Nanobody replacements against a DUF1579 domain

The target was a DUF1579 domain-containing protein from Micrococcales.

Target sequence: MADEHTLLQAFVGDWSAEGTARGVDLAGTPWRSIHSARWHSGKQFVVQDERANGPFDTMSFLGWDQERSTYFSWSIENHGYNREYLLTRDSDTWTFTGDQERATVTFSEDGRTQTHHWEFRPDGEWITLCDRVARRVD

Starting nanobody, numbered sequentially along the chain: QVQLQESGGGLVQAGGSLRLSCAASGTTVSDNAMGWYRQAPGKEREFVATIYRGGGTSYADSVKGRFTISRDNAKNTVYLQMNSLKPEDTAVYYCAVYAPVFGVGLYWGQGTQVTVSS

Computed backbone of the complex, before any changes:
């Protein structure tokens, strides 16, 4: 109820990520990123700033929408796209569900590792967009 | 179905120039950010240049001042003008349409080989 937003603390911190991004041709390209997530003023929402090779620069917000009783994320990035996700949580796994992209993000038991599996559907079928591991550096 | 076809590669002496072309179909180059990547044997694929919607550009440090990305909207084609070529520029060059936030999105060609001899 009043505390659902506090679970977003799991994302807060400084992270370094490595993995593989893919296109429909299935050729893999290394993914490397750093991202920093912190509470916005008032500690109701988390703001994340990510910089990745590509280059991809993404700003994201994560929150709990009390009126809808759901978590959400909204992002903007330097190639001109914005995306909204509904988030659900089961134990250490967060599921991001958007119209054209979706993901699972699983935290390790000690909270120092996020394992991401991202998918997209350019032709209607879900295929892998990016697999990566983010490790806490702070 | 989006398709990207790279052409214009070849063998060139150091200090020379080449222009690569990327003909697109199934997507409009002016509606998307478009990019060039390259991969040398035994190395990871790396970013070279981006042209954003609206015409802004971005370059890897290793190619700034030598390479220019551009597009011709009427031909639905993106170009990479490569000047002052060095042996280190030897690679297969790939055209890309940028996908959302978490990675390089879609590649549609086989790439075009650029070989720079000393």

All structures and binding outcomes described here were computed, and none was measured.

The first mutant combined Y98G and G105P in CDR3 of the starting template. Binder Tyr98 had hydrogen bonded to the backbone of target Gly54 and lain against Phe56 and His79, while binder Gly105 had grazed target Gly23. Were the binder to take on this pair, the predicted result would be a large loss of binding. No reliable complex emerged. Glycine removed a well-connected ring and proline restricted the backbone, so either could have been responsible.

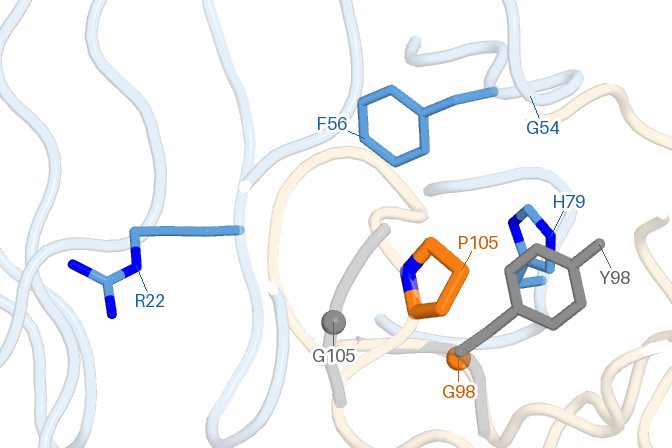
Y98G and G105P near target Gly54, Phe56 and His79, with old side chains gray, new ones orange and target residues blue. Each close-up shows one of several predicted models, with close polar atoms joined by dashes; only those that persist from model to model count as bonds in the text.

The second mutant paired Y98H with A33I in CDR1, where the alanine, like Tyr98, had rested on target His79. Following these replacements, the target was predicted to be bound far worse than by the template. The binder could not be placed with confidence. Histidine may have lacked tyrosine's reach, or branched isoleucine may have crowded target His79.

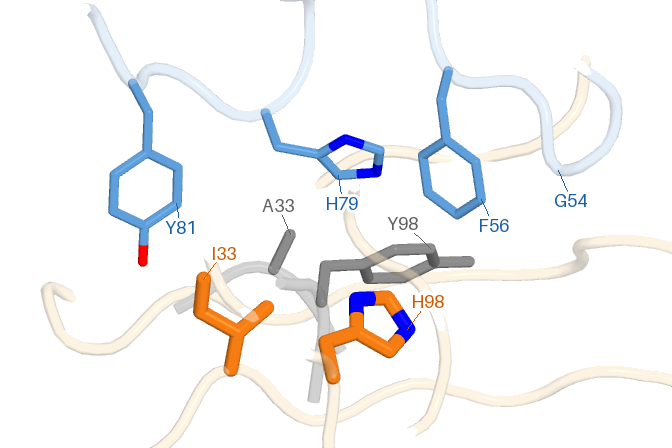
Y98H and A33I near target Phe56, His79 and Tyr81.

Next, Y98N was joined by L106V, at a CDR3 leucine that had brushed target Gly23 and Val24. This mutant was expected to lose affinity for the target, and its pose was uncertain. Since the leucine had contributed little contact, loss of the tyrosine ring seemed the likelier cause.

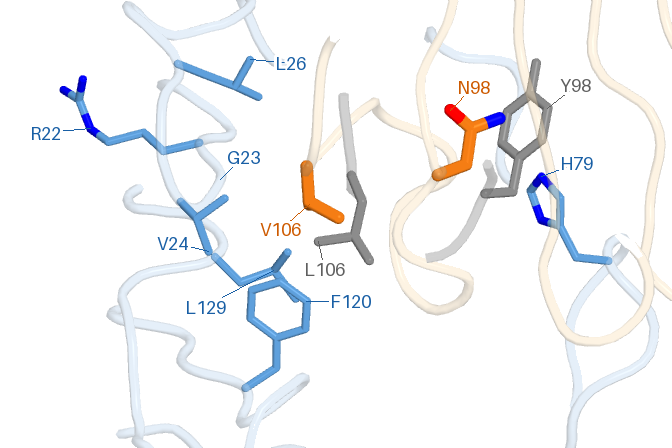
L106V and Y98N near target Gly23, Val24 and His79.

The fourth mutant carried T50Q and R53S in CDR2 with G103M and L106F in CDR3. Binder Arg53 had met target Gly80 and hydrogen bonded to its backbone. The other three had made only light contact: Thr50 with target Gly54, Pro55 and His79, Gly103 with target Phe56, and Leu106 as before. Adopting the set would, by prediction, weaken binding. With no dependable pose, a lost arginine bond could not be distinguished from crowding by three larger side chains.

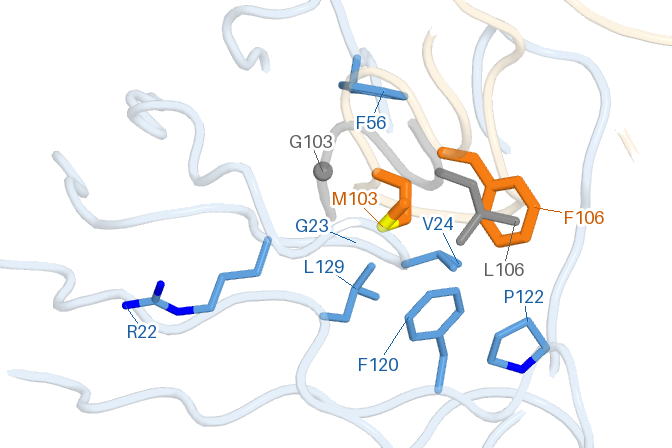
G103M and L106F near target Val24, Phe56 and Phe120.

T50F, P100N, F102M and Y107K all involved lightly engaged residues. Besides Thr50, these were CDR3 Pro100 near target Arg83 and Glu101, Phe102 near target Glu101 and Leu129, and Tyr107 near target Val24. After these replacements, the target was expected to be bound less well than by the template. Binder Phe50 reached target His79, and Met102 settled against target Arg83, Glu101, Trp118 and Leu129. However, Lys107 found no steady partner and Tyr98 lost its bond to target Gly54. Removing the proline may have loosened the loop enough to offset the added packing.

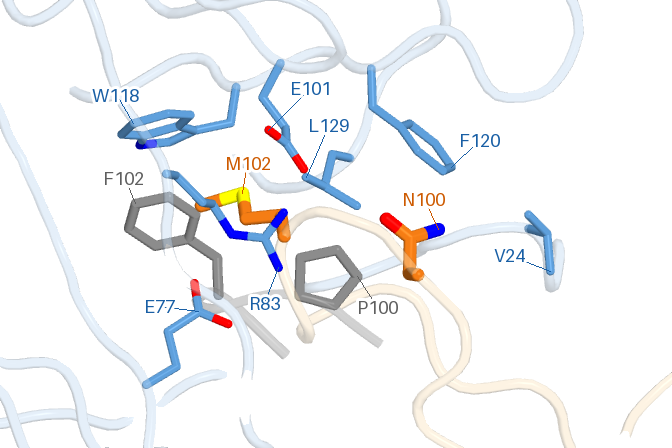
F102M and P100N near target Arg83, Glu101 and Leu129, with the old binder laid onto the new pose.

The sixth mutant made Y52N and G105A. CDR2 Tyr52 had leaned on target His79, and Gly105 had skimmed target Gly23. The mutant was predicted to gain affinity, and it became the template. Binder Asn52 kept the His79 contact and added a hydrogen bond to the backbone of target Asn78, while Ala105 remained peripheral. Binder Val101 gained packing on target Glu101, and Phe102 on target Phe56 and Leu129, although Asn32 lost a bond to target Tyr81 and Tyr98 released target Gly54 and Phe56. A short amide plausibly suited the exposed backbone of the target loop, but the two replacements were not separated.

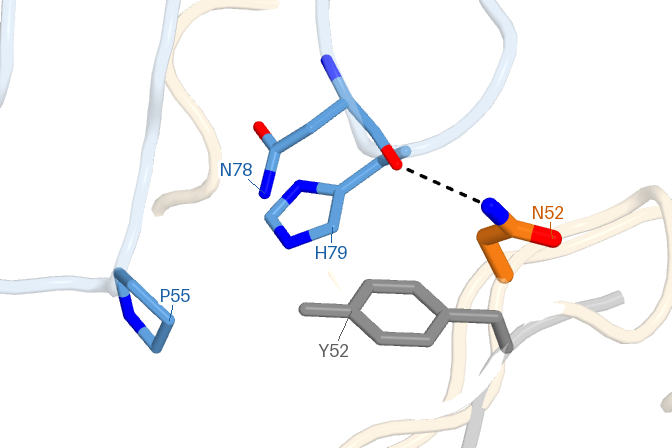
Y52N near target Pro55, Asn78 and His79.

Then came S58A and Y107N. CDR2 Ser58 had grazed target Pro55, and Tyr107 now lay against target Val24. Were the template to take on both, the computed result would be weaker binding. Ala58 had no lasting contact and Asn107 hardly reached the valine, suggesting that a small polar group covered this hydrophobic spot poorly.

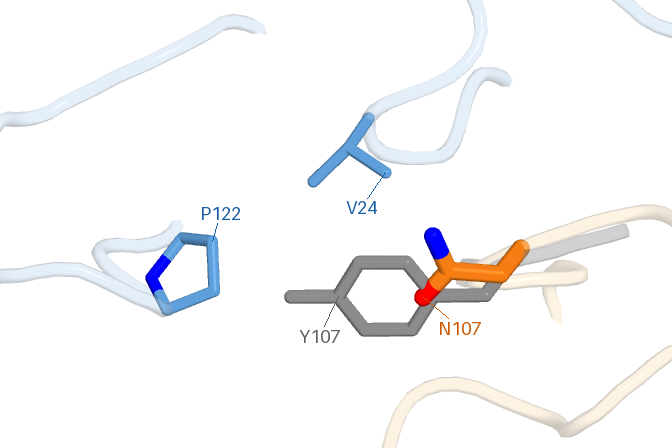
Y107N near target Val24 and Pro122.

The eighth mutant combined F102G and L106Y. In this template, Phe102 had nestled among target Trp31, Phe56, Trp118 and Leu129. Binder Leu106 had touched target Val24 and Phe120, with a backbone hydrogen bond to the valine. Following the replacements, the target was predicted to be bound about as well as before, and the template stayed. Gly102 gave up most of the packing. Tyr106 kept the backbone bond and met target Phe120 and Pro122, while binder Ala99 reached target Phe120 and Tyr107 bonded to target Asp123. Gains and losses may have cancelled.

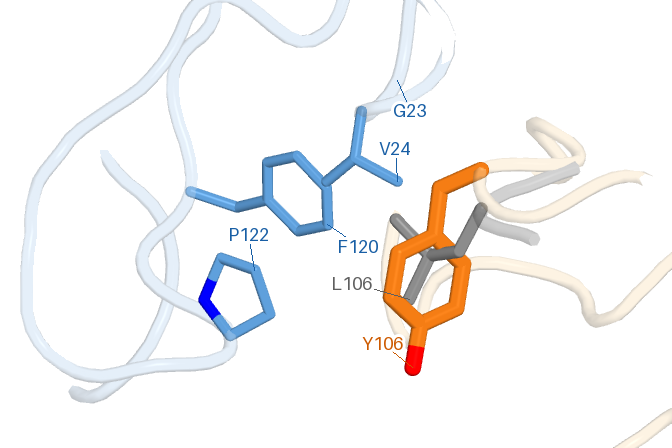
L106Y near target Val24, Phe120 and Pro122.

R53K, P100I, F102R and L106K altered those two positions along with Arg53, which had bonded to target Gly80, and Pro100, whose backbone had bonded to target Arg83. Both of the latter had also touched target Tyr81. The mutant was expected to lose much of its affinity, and no credible pose was found. Placing two positive charges against largely hydrophobic surface was one plausible cause.

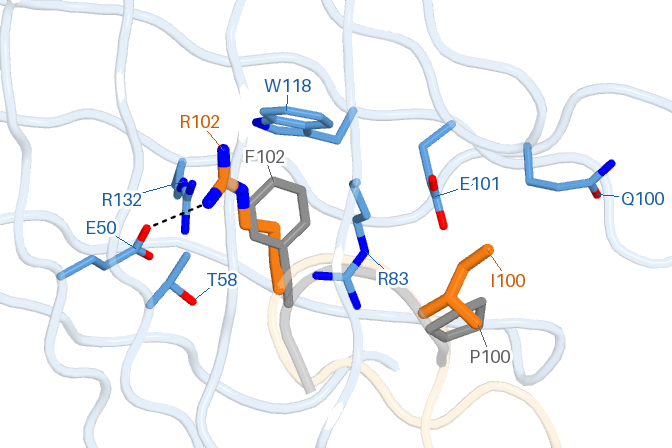
F102R and P100I near target Arg83, Glu101 and Trp118.

The tenth mutant paired F102G, removing the ring beside target Trp31 and Phe56, with V104M, where the CDR3 valine had contacted target Ala21, Trp31 and Leu129. Taking on this pair was predicted to improve binding, and both were carried into the template. The Gly102 backbone hydrogen bonded to target Glu101, and Met104 stretched across target Ala21, Trp31, Asn53 and Gly54. Binder Val101 gained a backbone bond to target Arg83 and packing on Phe120. Because F102G had brought no net gain alongside L106Y, the flexible methionine probably mattered, perhaps using room that the ring had vacated.

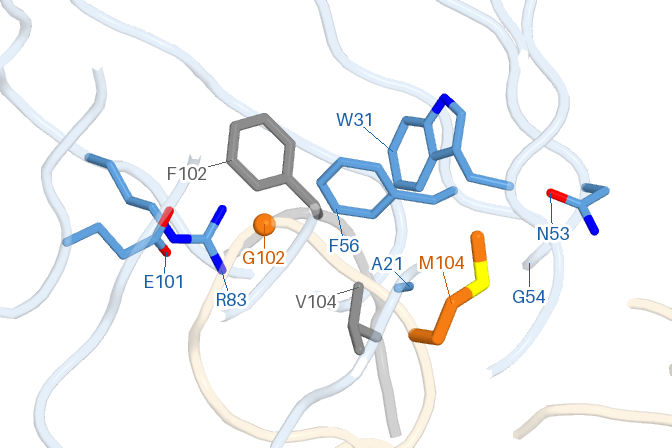
V104M and F102G near target Ala21, Trp31, Asn53 and Glu101.

Y98S and L106Y followed. Binder Tyr98 had been resting on target His79, and Leu106 on target Gly23 and Phe120. With these replacements, the target was expected to be bound far worse than by the template, and the binder's placement was unreliable. L106Y had been tolerated earlier, so suspicion fell on the missing ring at position 98.

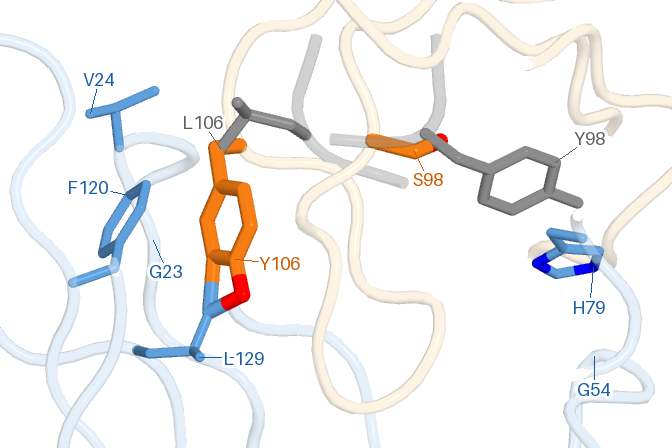
L106Y and Y98S near target Gly23, His79 and Phe120.

The twelfth mutant carried N32W, T50N, G102W and M104L. CDR1 Asn32 had brushed target Tyr81, Thr50 had brushed target His79, and Gly102 and Met104 held their recently gained contacts. The mutant was predicted to lose affinity sharply. Yet Asn50 bonded to target His79, Trp102 met target Trp31, Glu50, Phe56, Trp118 and Arg132, and Leu104 still covered target Ala21 and Trp31. Trp32 added little. The backbone bonds from binder positions 101 and 102 to target Arg83 and Glu101 disappeared, so the tryptophan at 102 may have displaced the loop.

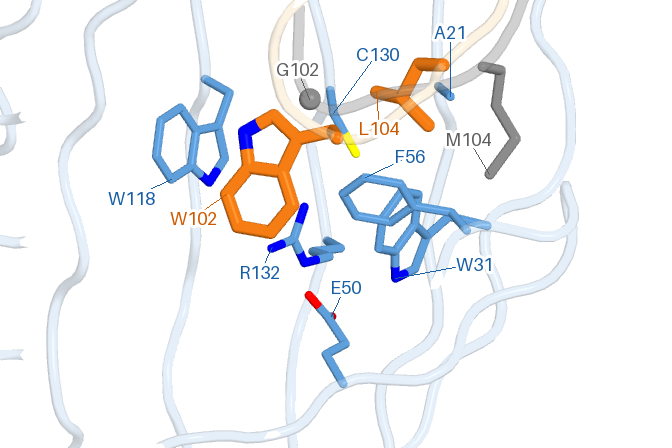
M104L and G102W near target Trp31, Glu50, Phe56 and Trp118.

Next were D31S, G56S, V101G and L106Y. CDR1 Asp31 had skimmed target Tyr81, and CDR2 Gly56 had lacked a steady partner. Binder Val101 had bonded to target Arg83 and touched Glu101 and Phe120, and Leu106 had lain on target Gly23 and Phe120. Were the binder to adopt all four, the predicted result would be better binding, so this mutant became the template. The serines added no contacts, and Gly101 touched the target only lightly. Tyr106 now hydrogen bonded to target His79, Tyr98 gained target Tyr81 and a bond to Arg83, and Met104 reached target Phe56, though Arg53 lost its bond to target Gly80. A more flexible CDR3 may have let both tyrosines settle, but no replacement could be credited alone.

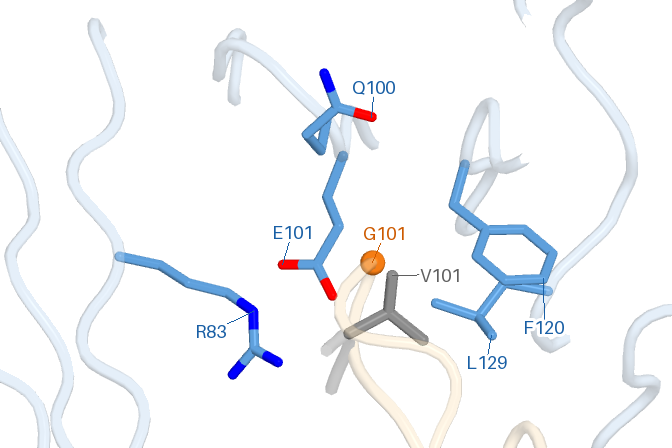
V101G near target Arg83, Glu101 and Phe120.

A99P and G101N changed two CDR3 residues with faint contacts, Ala99 at target Phe120 and Gly101 around target Arg83, Gln100 and Glu101. Following them, the target was predicted to be bound worse than by the template. Asn101 packed against target Gln100 and Phe120, and Pro99 made little contact. Binder Tyr98 gained a backbone bond to target Tyr81 but lost its packing there and its Arg83 bond, and Tyr106 lost its bond to target His79. A stiffer loop probably misaligned the tyrosines.

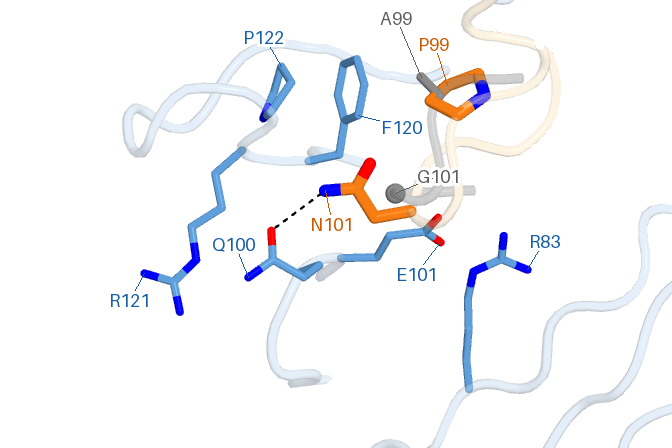
G101N and A99P near target Gln100, Glu101 and Phe120.

The fifteenth mutant made N52Q and R53Q. Binder Asn52 had held target Asn78 and His79, while Arg53 had shared a backbone bond with target His79 and covered Gly80 and Tyr81. The mutant was expected to lose a great deal of affinity. Gln52 preserved the asparagine's contacts, but Gln53 scarcely reached the target, and binder Asn32 lost a bond it had regained with target Tyr81. This pointed toward the long arginine side chain as a support for this region.

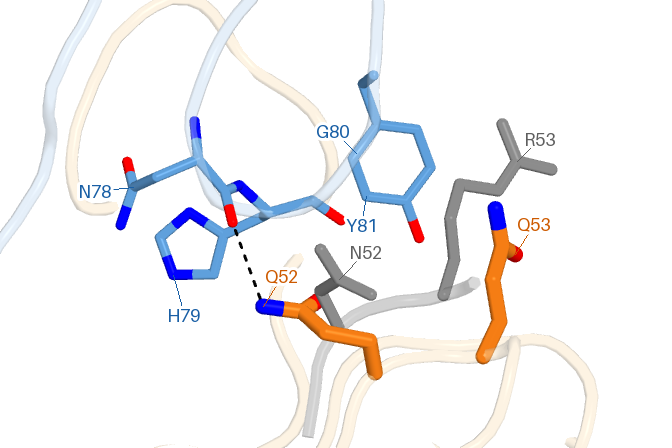
N52Q and R53Q near target Asn78, His79, Gly80 and Tyr81.

S31R, N52L, Y98F and G101Y replaced lightly engaged Ser31 and Gly101, along with Asn52 and Tyr98, hydrogen bond partners of target Asn78 and Arg83 respectively. Taking on this set would, by prediction, cause a large loss of binding. No trustworthy pose emerged. Leucine and phenylalanine lacked the polar groups for those bonds, and the two enlarged residues might also have clashed.

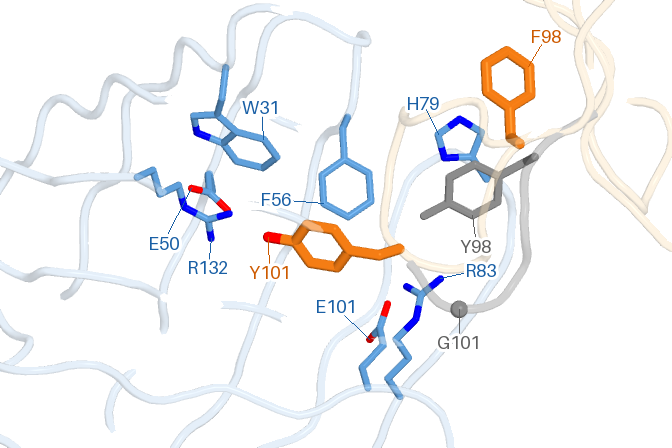
G101Y and Y98F near target His79, Arg83 and Glu101, with the mutant laid onto the template's pose.

Another mutant joined Y98L and G102L. Binder Tyr98 had engaged target His79, Tyr81 and Arg83, and the Gly102 backbone had bonded to target Glu101. After these replacements, the target was predicted to be bound far worse than by the template. The pose shifted, with Leu98 retaining only target His79 and Leu102 moving onto target Trp118 and Leu129. New contacts from binder Arg53 and Tyr106 apparently did not make up for the lost hydrogen bonds.

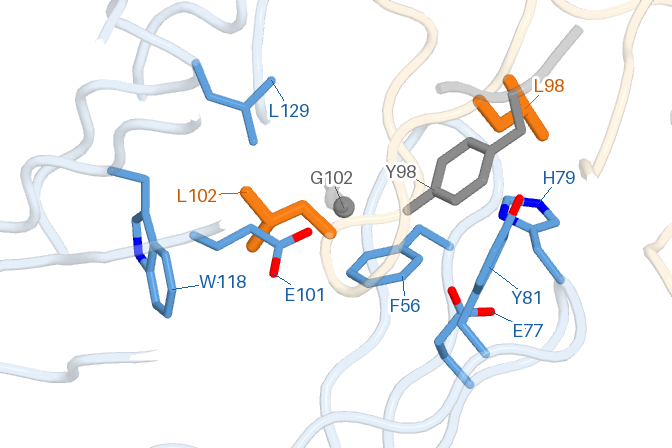
G102L and Y98L near target His79, Tyr81, Glu101 and Leu129.

The best design was the thirteenth mutant, carrying D31S, Y52N, G56S, V101G, F102G, V104M, G105A and L106Y. It was predicted to bind far better than the starting nanobody, with a confidently modelled interface.

Final sequence: QVQLQESGGGLVQAGGSLRLSCAASGTTVSSNAMGWYRQAPGKEREFVATINRGGSTSYADSVKGRFTISRDNAKNTVYLQMNSLKPEDTAVYYCAVYAPGGGMAYYWGQGTQVTVSS

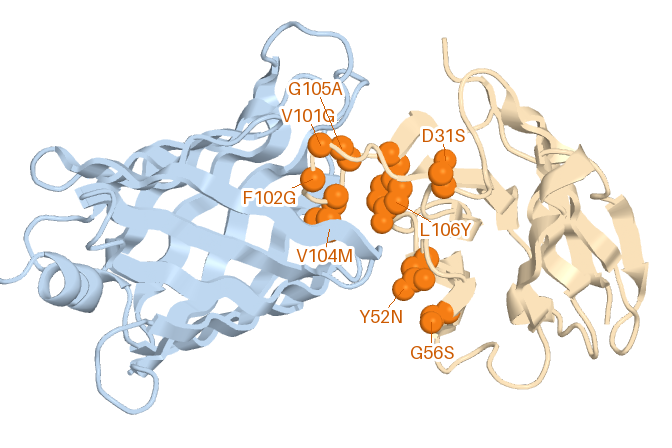
The whole final complex, with the target pale blue, the binder pale orange and side chains that differ from the start as orange spheres.

The predictions favored a binder that gathered around target Asn78 to Tyr81 and nearby Arg83. Tyrosine at binder position 98 offered both a ring and a hydroxyl, and every mutant lacking it fared worse, although it was never replaced alone. Small Ala33, an amide at 52, a long arginine at 53, and hydrogen bonding Asn32 and Tyr106 completed this group. In CDR3, the models favored Pro100 against target Tyr81, glycines at 101 and 102, flexible Met104 over target Ala21, Trp31 and Phe56, Ala105 on target Phe120, and Tyr107 on target Val24. Framework Tyr37, Glu44 and Phe47, never varied, met target Gly54, Arg32 and Pro55 respectively. The predictions argued against shortening Arg53, adding prolines to CDR3, putting charges on the hydrophobic patches, and enlarging positions 101 and 102 again, where extra packing came with lost hydrogen bonds.